# Tuning an antibody Fv against HxsD

The target was the His-Xaa-Ser system protein HxsD from Bradyrhizobium: MSIGVSGRPAPESDCANQLIEIDTTLHPVSAVQRTCYAVAGMAVFEISREADCLSLRVTPREGQRLDDVLDRLKTSLIDFTLREEIEARTQGLRELIWQTAFAEVRGRGL

The starting binder was an antibody Fv: VH: EVQLVESGGGLVQPGGSLRLSCAASGFSFSRYSMSWVRQAPGKGPEWVANIKSDEGETHYVDSVKGRFTISRDNAKNSLYLQMNSLRAEDTAVYYCARLLILFRLFNYWGQGTLVTVSS VL: DIQMTQSPSSLSASVGDRVTVTCRASEFKIYSVNWYQQKPGKAPKVLIYATLLLASGVPSRFSGSGSGTDFTLTISSLQPEDFATYYCQQGFSTPSTFGQGTKLEIK

The predicted pose of the binder on its target:
């Protein structure tokens, strides 16, 4: 049923958007927000929350494939979730490392 | 507290039918995709079917297509599996599971209900 | 379909040992693997998701790693309550598939 007009295939397998349920006990809201920001060039995000469920409706922007957006979303969400876990466990040391790196830049005129 | 409670398992002859039910509580059932996962004795789990949170799209493993139907009733916080034309290889413990589709993670499981297909 | 092959099928270890369970995918394009623990008579319980992230409430002695086709679950210091069967599961492609399991017995 997918093909039949002017050699343009019907995109039956491509969704216009997708609803994703995120359990915030696994992924903090802040990690999800950072992810949406990082991927904003590829998709529009509609976010709603009820209790521990964050519902994310993902709509690819023109020229973007939903599968490619979802792959980037997965990678970014893993990265930001891990960063926040590490930041919480190593807050003092990471702040010192960052302050040292930025102090070198800031110290120059910085 | 998330709870998933399956029922409806039992002994059935080949070619018979069963309807499994899963009662959900402790979370916003209508917000989550749901799944049935089965485990034959001594084997690893096998995904059977998914139904998306909006009572829309369903997906099935090839071995059950045309025989099994997954459905949900969000007003009753319930998930169902209608199993027809049962075969010996359908013998398994059937688990109701909450599905997080982003990583296809089954993050909560019920305790399961046993289906035995035998003469 | 992507097949997940676990090794070893079973192993015995002592409390305090470091234990590693391996999972190999039949195809190269797997982004992530989930790990589950199952005790006799109980449903599986998620331990690790997305290859390396701990599920809520899971002790930090559990860790996951992997890339390409090879994924591991490690228990850094085995405890008596870790006696169980462990399953990997790929969530990249449909149908989502599980390994056959690794049974961990404590000496």
């Amino acid at each position: 049923m997918s093909i039949g007009v002017s050699g343009r295939p019907a995109p039956e397998s491509d969704c216009a958007n997708q609803l994703i349920e995120i359990d915030t006990t696994l992924h903090p809201v802040s990690a999800v927000q950072r992810t949406c920001y990082a991927v904003a060039g590829m998709a529009v995000f509609e976010i709603s929350r009820e209790a521990d469920c964050l519902s994310l409706r993902v709509t690819p922007r023109e020229g973007q494939r939903l599968d490619d957006v979802l792959d980037r979303l997965k990678t970014s969400l893993i990265d930001f979730t891990l960063r926040e876990e590490i930041e919480a466990r190593t807050q003092g040391l990471r702040e010192l490392i960052w302050q040292t790196a930025f102090a070198e830049v800031r110290g120059r005129g910085l | 507290e998330v709870q998933l409670v399956e029922s409806g398992g039992g002994l059935v002859q080949p070619g018979g039918s069963l309807r499994l039910s899963c009662a959900a509580s402790g979370f916003s059932f209508s917000r989550y995709s749901m799944s049935w996962v089965r485990q034959a004795p001594g084997k690893g789990p096998e995904w059977v079917a998914n139904i998306k949170s909006d009572e829309g799209e369903t997906h099935y493993v090839d071995s059950v297509k045309g025989r099994f139907t997954i459905s949900r009733d969000n007003a009753k916080n319930s998930l169902y599996l209608q199993m027809n034309s049962l075969r010996a290889e359908d013998t398994a413990v059937y688990y109701c599971a909450r599905l997080l589709i982003l990583f296809r993670l089954f993050n909560y499981w019920g305790q399961g209900t046993l289906v035995t297909v035998s003469s | 379909d992507i097949q997940m092959t676990q090794s070893p099928s079973s192993l015995s270890a002592s409390v305090g040992d470091r234990v590693t369970v391996t999972c190999r995918a039949s195809e190269f394009k797997i982004y992530s693997v989930n790990w589950y623990q199952q005790k006799p008579g109980k449903a599986p319980k998620v331990l690790i998701y997305a290859t390396l992230l701990l599920a809520s409430g899971v002790p930090s002695r559990f860790s996951g790693s992997g890339s390409g086709t090879d994924f591991t679950l490690t228990i850094s210091s085995l405890q008596p309550e870790d006696f169980a069967t462990y399953y990997c599961q790929q969530g990249f492609s449909t149908p989502s598939t599980f390994g056959q399991g690794t049974k961990l017995e404590i000496k």

Binder residues are marked HC (heavy chain) or LC (light chain), and unmarked residues belong to the target. Numbering is sequential along each chain.

The site combined acidic strand residues, E21, D23 and E50, with a largely hydrophobic helix face bearing K74, I78 and L82, and a loop from T25 to H27. All structures and outcomes here came from computation rather than experiment. A script made each variant by swapping residues in the parent, the best design so far.

## CDR-H3 and the neighboring loop

The first variant combined HC K52E, HC F103I and LC Y49A. HC K52 had grazed Q18, HC F103 had rested on K74 and I78, and LC Y49 had lain against L26 and H27, hydrogen-bonding to the L26 backbone. Consider this trio, which greatly worsened predicted binding. No reliable pose emerged, perhaps because two aromatic contacts were removed together.

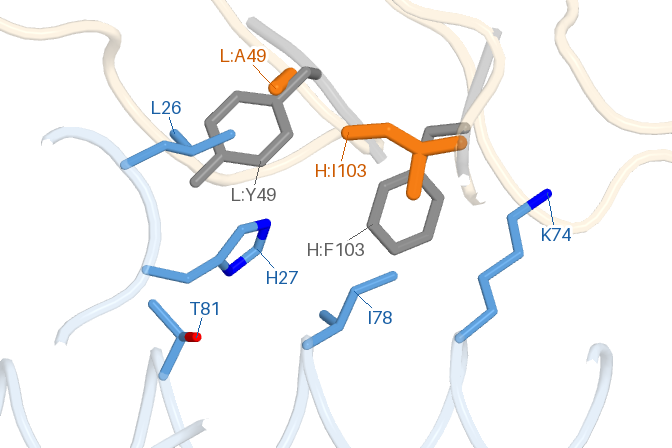
HC F103I and LC Y49A are shown near L26, H27, K74 and I78, with old side chains gray, new ones orange and target residues blue. Throughout, dashed lines are the polar contacts of just the one model drawn; the text counts only contacts that most of the models share.

HC L100G removed a side chain that had leaned on D23. My read of the prediction was a large loss in affinity. The binder could not be placed with confidence, suggesting that leucine filled useful space or that glycine loosened CDR-H3.

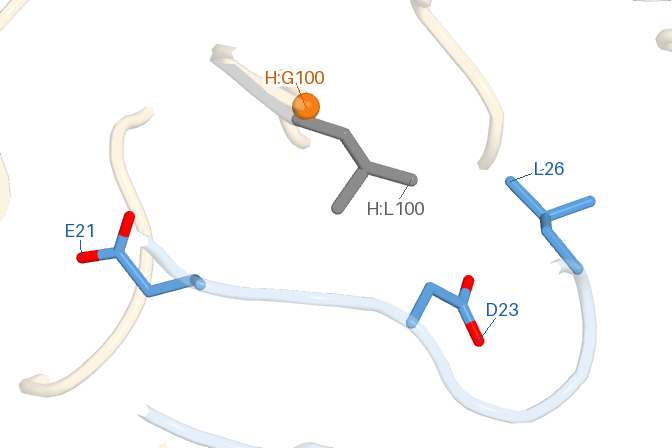
HC L100G is shown with E21, D23 and L26.

## The acidic strands

Next came HC Y32E, HC K52Y and LC L52K. HC Y32 had covered E21 and C53, HC K52 had brushed Q18, and LC L52 had met I78 and L82. In this variant, the modelled interaction was greatly weakened. The pose was uncertain; a carboxylate beside E21 may have been repelled, though no swap was isolated.

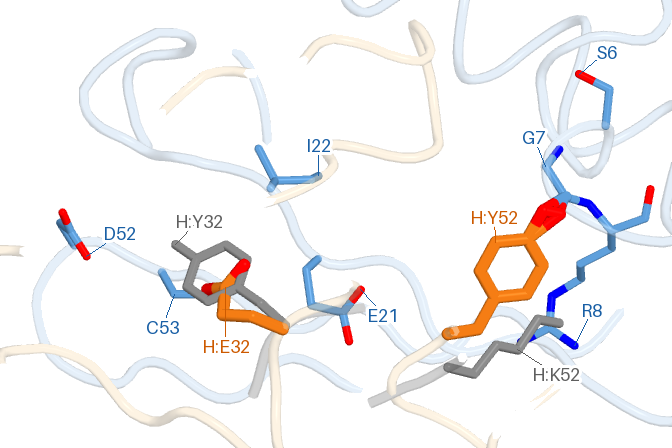
HC Y32E and HC K52Y appear with R8, E21 and C53.

HC R31L, HC Y32L and HC R98D were tried together. HC R31 had formed a salt bridge with E50, touched C53 and hydrogen-bonded to S48 and S55. HC Y32 had met E21 and C53, and HC R98 had paired with D23. According to the prediction, these swaps made the binder far worse at holding the target. No dependable pose remained, plausibly because the acidic surface lost both arginine partners.

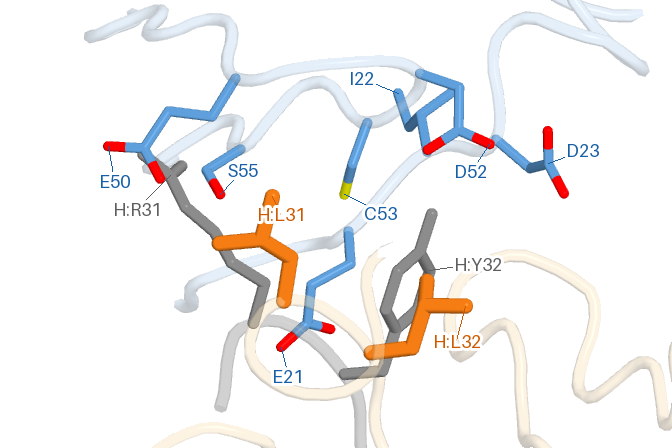
HC R31L and HC Y32L appear with E21, E50 and C53.

Another variant joined HC S53Q, HC N107A and LC Y31P. HC S53 had skimmed L19 and E21, HC N107 had hydrogen-bonded to D23, and LC Y31 had lacked a steady contact. Set against the parent, its predicted binding was inferior. HC Q53 gained a hydrogen bond to E21, but the pose shifted, HC A107 lost D23 and HC I101 left I20. Those losses may have outweighed the gain.

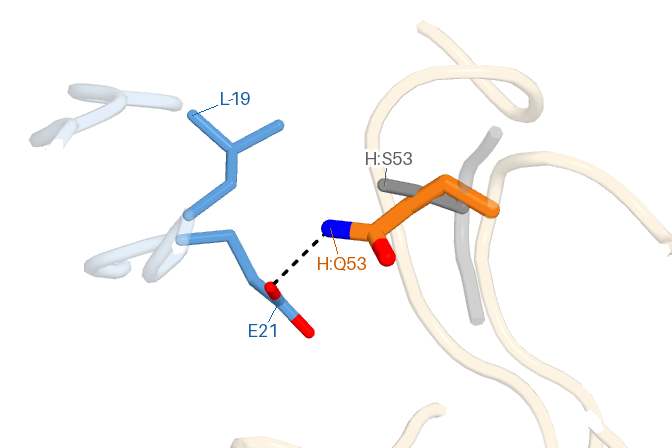
HC S53Q is drawn beside L19 and E21.

## Between strand and helix

HC I101K, LC Y31H and LC S56Y followed. HC I101 had rested on Q18 and I20, LC Y31 had no regular partner, and LC S56 had hydrogen-bonded to the T25 backbone. Consider this set, which worsened computed binding. Without a trustworthy pose, the cause was unclear, although a charge beside hydrophobic I20 was one candidate.

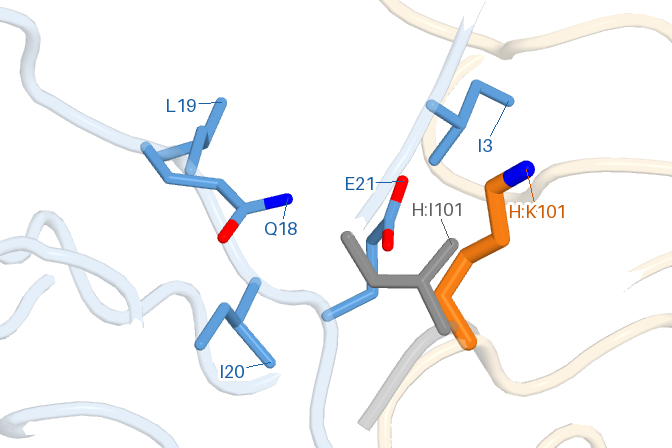
HC I101K is shown near Q18 and I20.

HC R31K, HC Y32L and HC L102F altered residues that had touched, respectively, S48, E50, C53 and S55; E21 and C53; and I20 and K74. My read was a large predicted drop in affinity. The pose was unresolved, suggesting that retaining charge and hydrophobicity was insufficient when shapes changed.

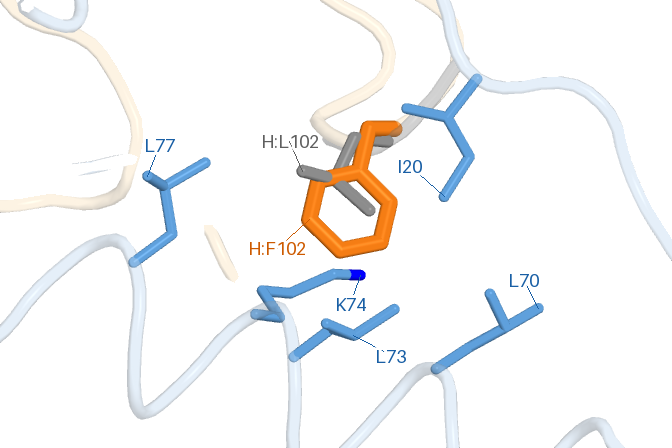
HC L102F appears among I20, L70, L73, K74 and L77.

HC N107H came with LC Y31H and LC L52K. HC N107 had bonded to D23, LC Y31 had made no lasting contact, and LC L52 had covered I78 and L82. In this variant, the predicted interaction was strengthened, and it became the parent. HC H107 kept the hydrogen bond while pressing against D23 and L26, and LC Y49 gained a hydrogen bond to H27. LC K52 retained only L82, and LC H31 stayed unengaged. The HC histidine's added packing was a plausible, unisolated cause.

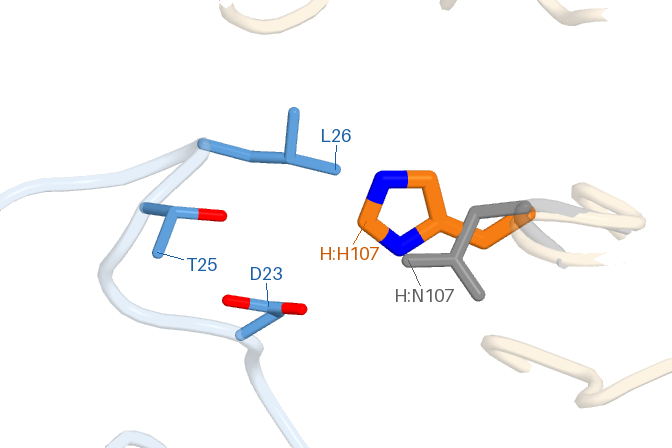
HC N107H is drawn with D23, T25 and L26.

## CDR-H1 and the rim

HC S28Y, HC E57R and LC S56H were then combined. HC S28 had hydrogen-bonded to E50 and LC S56 to the T25 backbone, while HC E57 had no stable partner. According to the prediction, the binder became worse at holding the target. HC Y28 still touched E50, HC R57 grazed C15, and LC H56 brushed T25 and L26. Both serine hydrogen bonds were gone, which probably contributed.

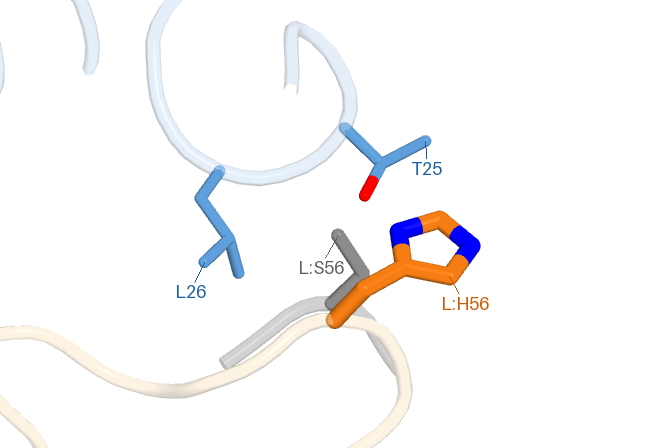
LC S56H is shown beside T25 and L26.

HC R31K, HC H107V and LC S56R replaced, respectively, the E50 salt-bridge partner, the ring against D23 and L26, and the serine bonded to T25. Against the parent, computed binding was far inferior. No convincing pose was found. Valine's side chain cannot hydrogen-bond to D23, and lysine may have failed to reproduce arginine's bonding network.

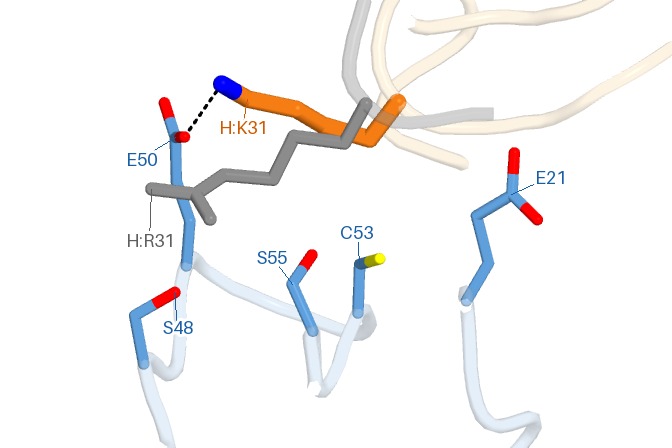
HC R31K appears with S48, E50, C53 and S55.

HC Y32W enlarged the ring that had lain on E21 and C53. Consider this single swap, which improved predicted binding and was carried forward. Tryptophan kept those contacts and reached D23. Elsewhere, HC L100 settled against D23 and HC F103 against H27, although LC Y49 lost its L26 backbone bond and LC L53 left T81. The broader ring probably covered the strand more fully.

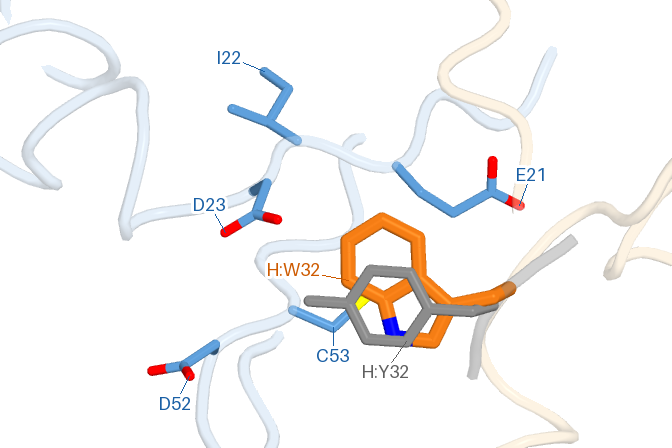
HC Y32W is drawn with E21, D23 and C53.

## The helix face and D23

The next swaps were HC S33N, HC F103S and LC S32N. HC S33 had hydrogen-bonded to E21, HC F103 had nestled among H27, K74, L77 and I78, and LC S32 had grazed K74. My read of the model was a steep loss in affinity. The pose was unreliable, possibly because serine left the phenylalanine's hydrophobic patch unfilled.

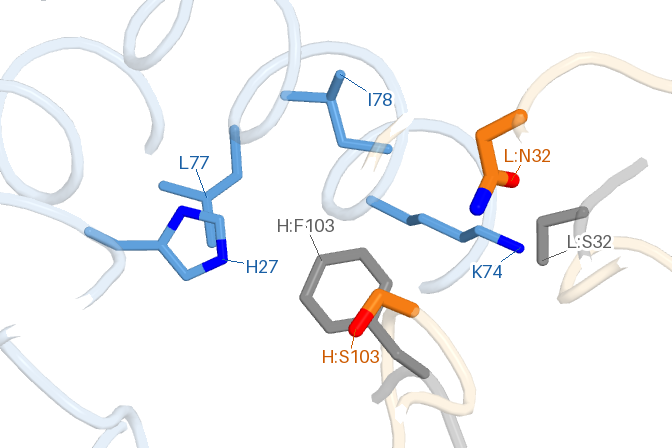
HC F103S and LC S32N appear with H27, K74, L77 and I78.

HC R98N changed only the salt-bridge partner of D23. In this variant, the predicted interaction was greatly weakened. Asparagine made no steady contact and the pose shifted, separating HC S28 from E50 and HC R31 from S48, although LC contacts with the L26 backbone and T81 returned. The long, positive side chain apparently anchored the wider interface.

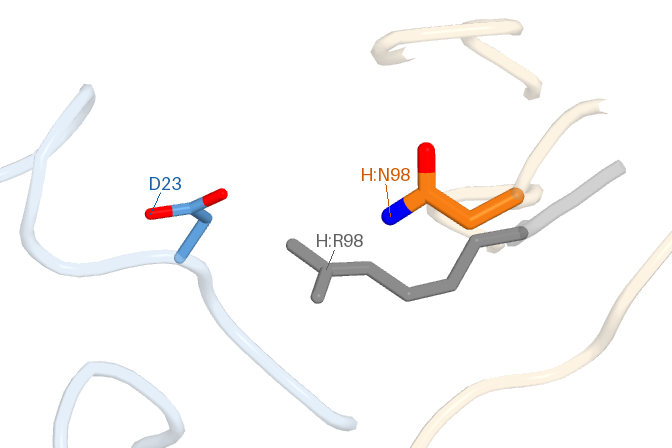
HC R98N is shown with D23.

HC R98W, LC Y49I and LC L53M changed the respective partners of D23, of L26 and H27, and of I78 and L82. According to the prediction, this binder was far worse at holding the target. It had no well-defined pose. Losing the salt bridge again offered an explanation, though the LC swaps could have contributed.

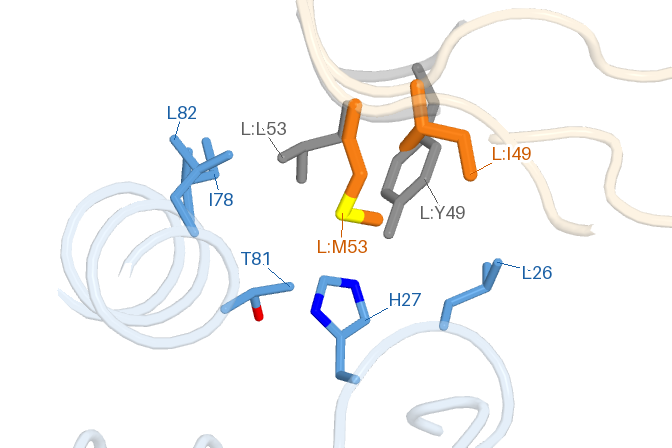
LC L53M and LC Y49I, laid onto the parent's pose, appear with L26, H27, I78 and L82.

## The heavy-chain flank

HC K52Y accompanied LC I30K and LC F92H. HC K52 had only brushed Q18, and neither LC residue had held a steady contact. Set against the parent, predicted binding was superior, and all three swaps were kept. HC Y52 still grazed Q18, LC H92 skimmed D71 and K74, and LC K30 remained free. HC E55 gained a salt bridge to R8, which may have helped, while HC S28 lost its packing against E50. The swapped residues' own contacts did not explain the gain.

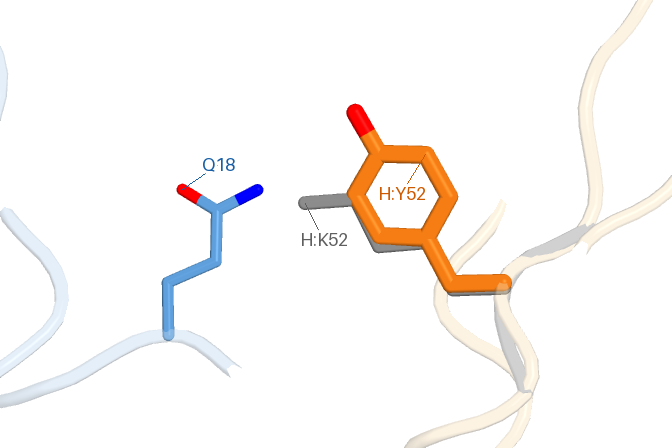
HC K52Y is drawn beside Q18.

HC R31Q, HC S33Y and LC L53W followed. HC R31 had engaged S48, E50 and C53, HC S33 had bonded to E21, and LC L53 had covered I78 and L82. Consider this combination, which sharply worsened modelled binding. HC Q31 hydrogen-bonded to E50, HC Y33 bonded to Q18 and the L19 backbone, and LC W53 added T81. However, the pose shifted and the salt bridges to E50 and R8 disappeared, probably costing more than the new contacts supplied.

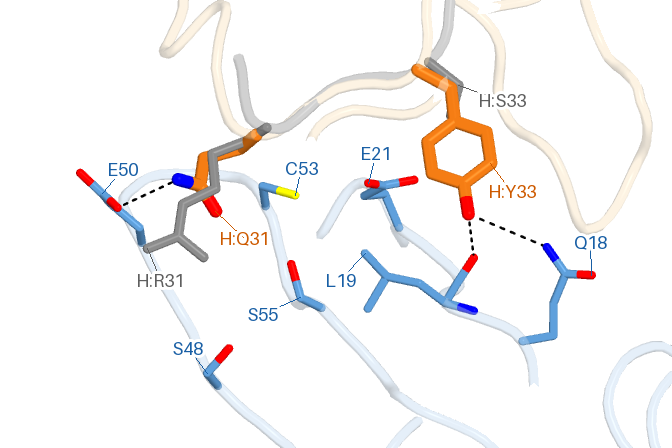
HC R31Q and HC S33Y appear with Q18, L19, E21 and E50.

HC S30R replaced a serine with no consistent target contact. My read of the prediction was probably no real difference in affinity, and the parent stayed. Arginine also found no steady partner, which likely explained the result.

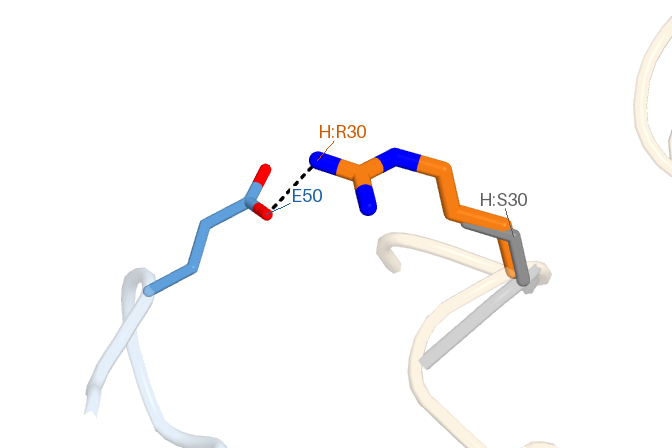
HC S30R is shown with E50.

## The whole interface

The best design carried HC Y32W, HC K52Y, HC N107H, LC I30K, LC Y31H, LC L52K and LC F92H. Its predicted binding was far better than the starting design's, and its confidently modelled interface included HC CDR-H2 and framework contacts with the target's N-terminal loop.

Its sequence was: VH: EVQLVESGGGLVQPGGSLRLSCAASGFSFSRWSMSWVRQAPGKGPEWVANIYSDEGETHYVDSVKGRFTISRDNAKNSLYLQMNSLRAEDTAVYYCARLLILFRLFHYWGQGTLVTVSS VL: DIQMTQSPSSLSASVGDRVTVTCRASEFKKHSVNWYQQKPGKAPKVLIYATKLLASGVPSRFSGSGSGTDFTLTISSLQPEDFATYYCQQGHSTPSTFGQGTKLEIK

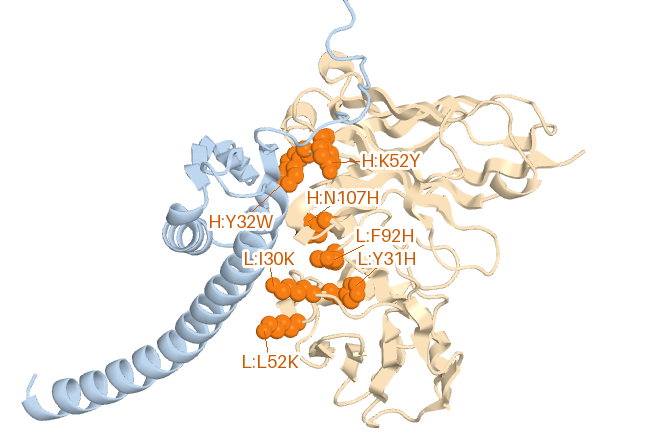
The final complex is shown with the target pale blue, the binder pale orange and side chains that differ from the start as orange spheres.

Along the acidic strands, the predictions favored arginine at HC 98 facing D23, tryptophan at HC 32, and leucine over glycine at HC 100, each supported by a single swap. Combined swaps less firmly supported arginine at HC 31 facing E50, histidine at HC 107, aromatic rings at HC 103 and LC 49 against the helix and loop, and small hydrogen-bonding serines at HC 28, HC 33 and LC 56. The predictions argued against removing either arginine, shrinking those rings, placing acids beside the acidic strands, or trading established polar bonds for bulk.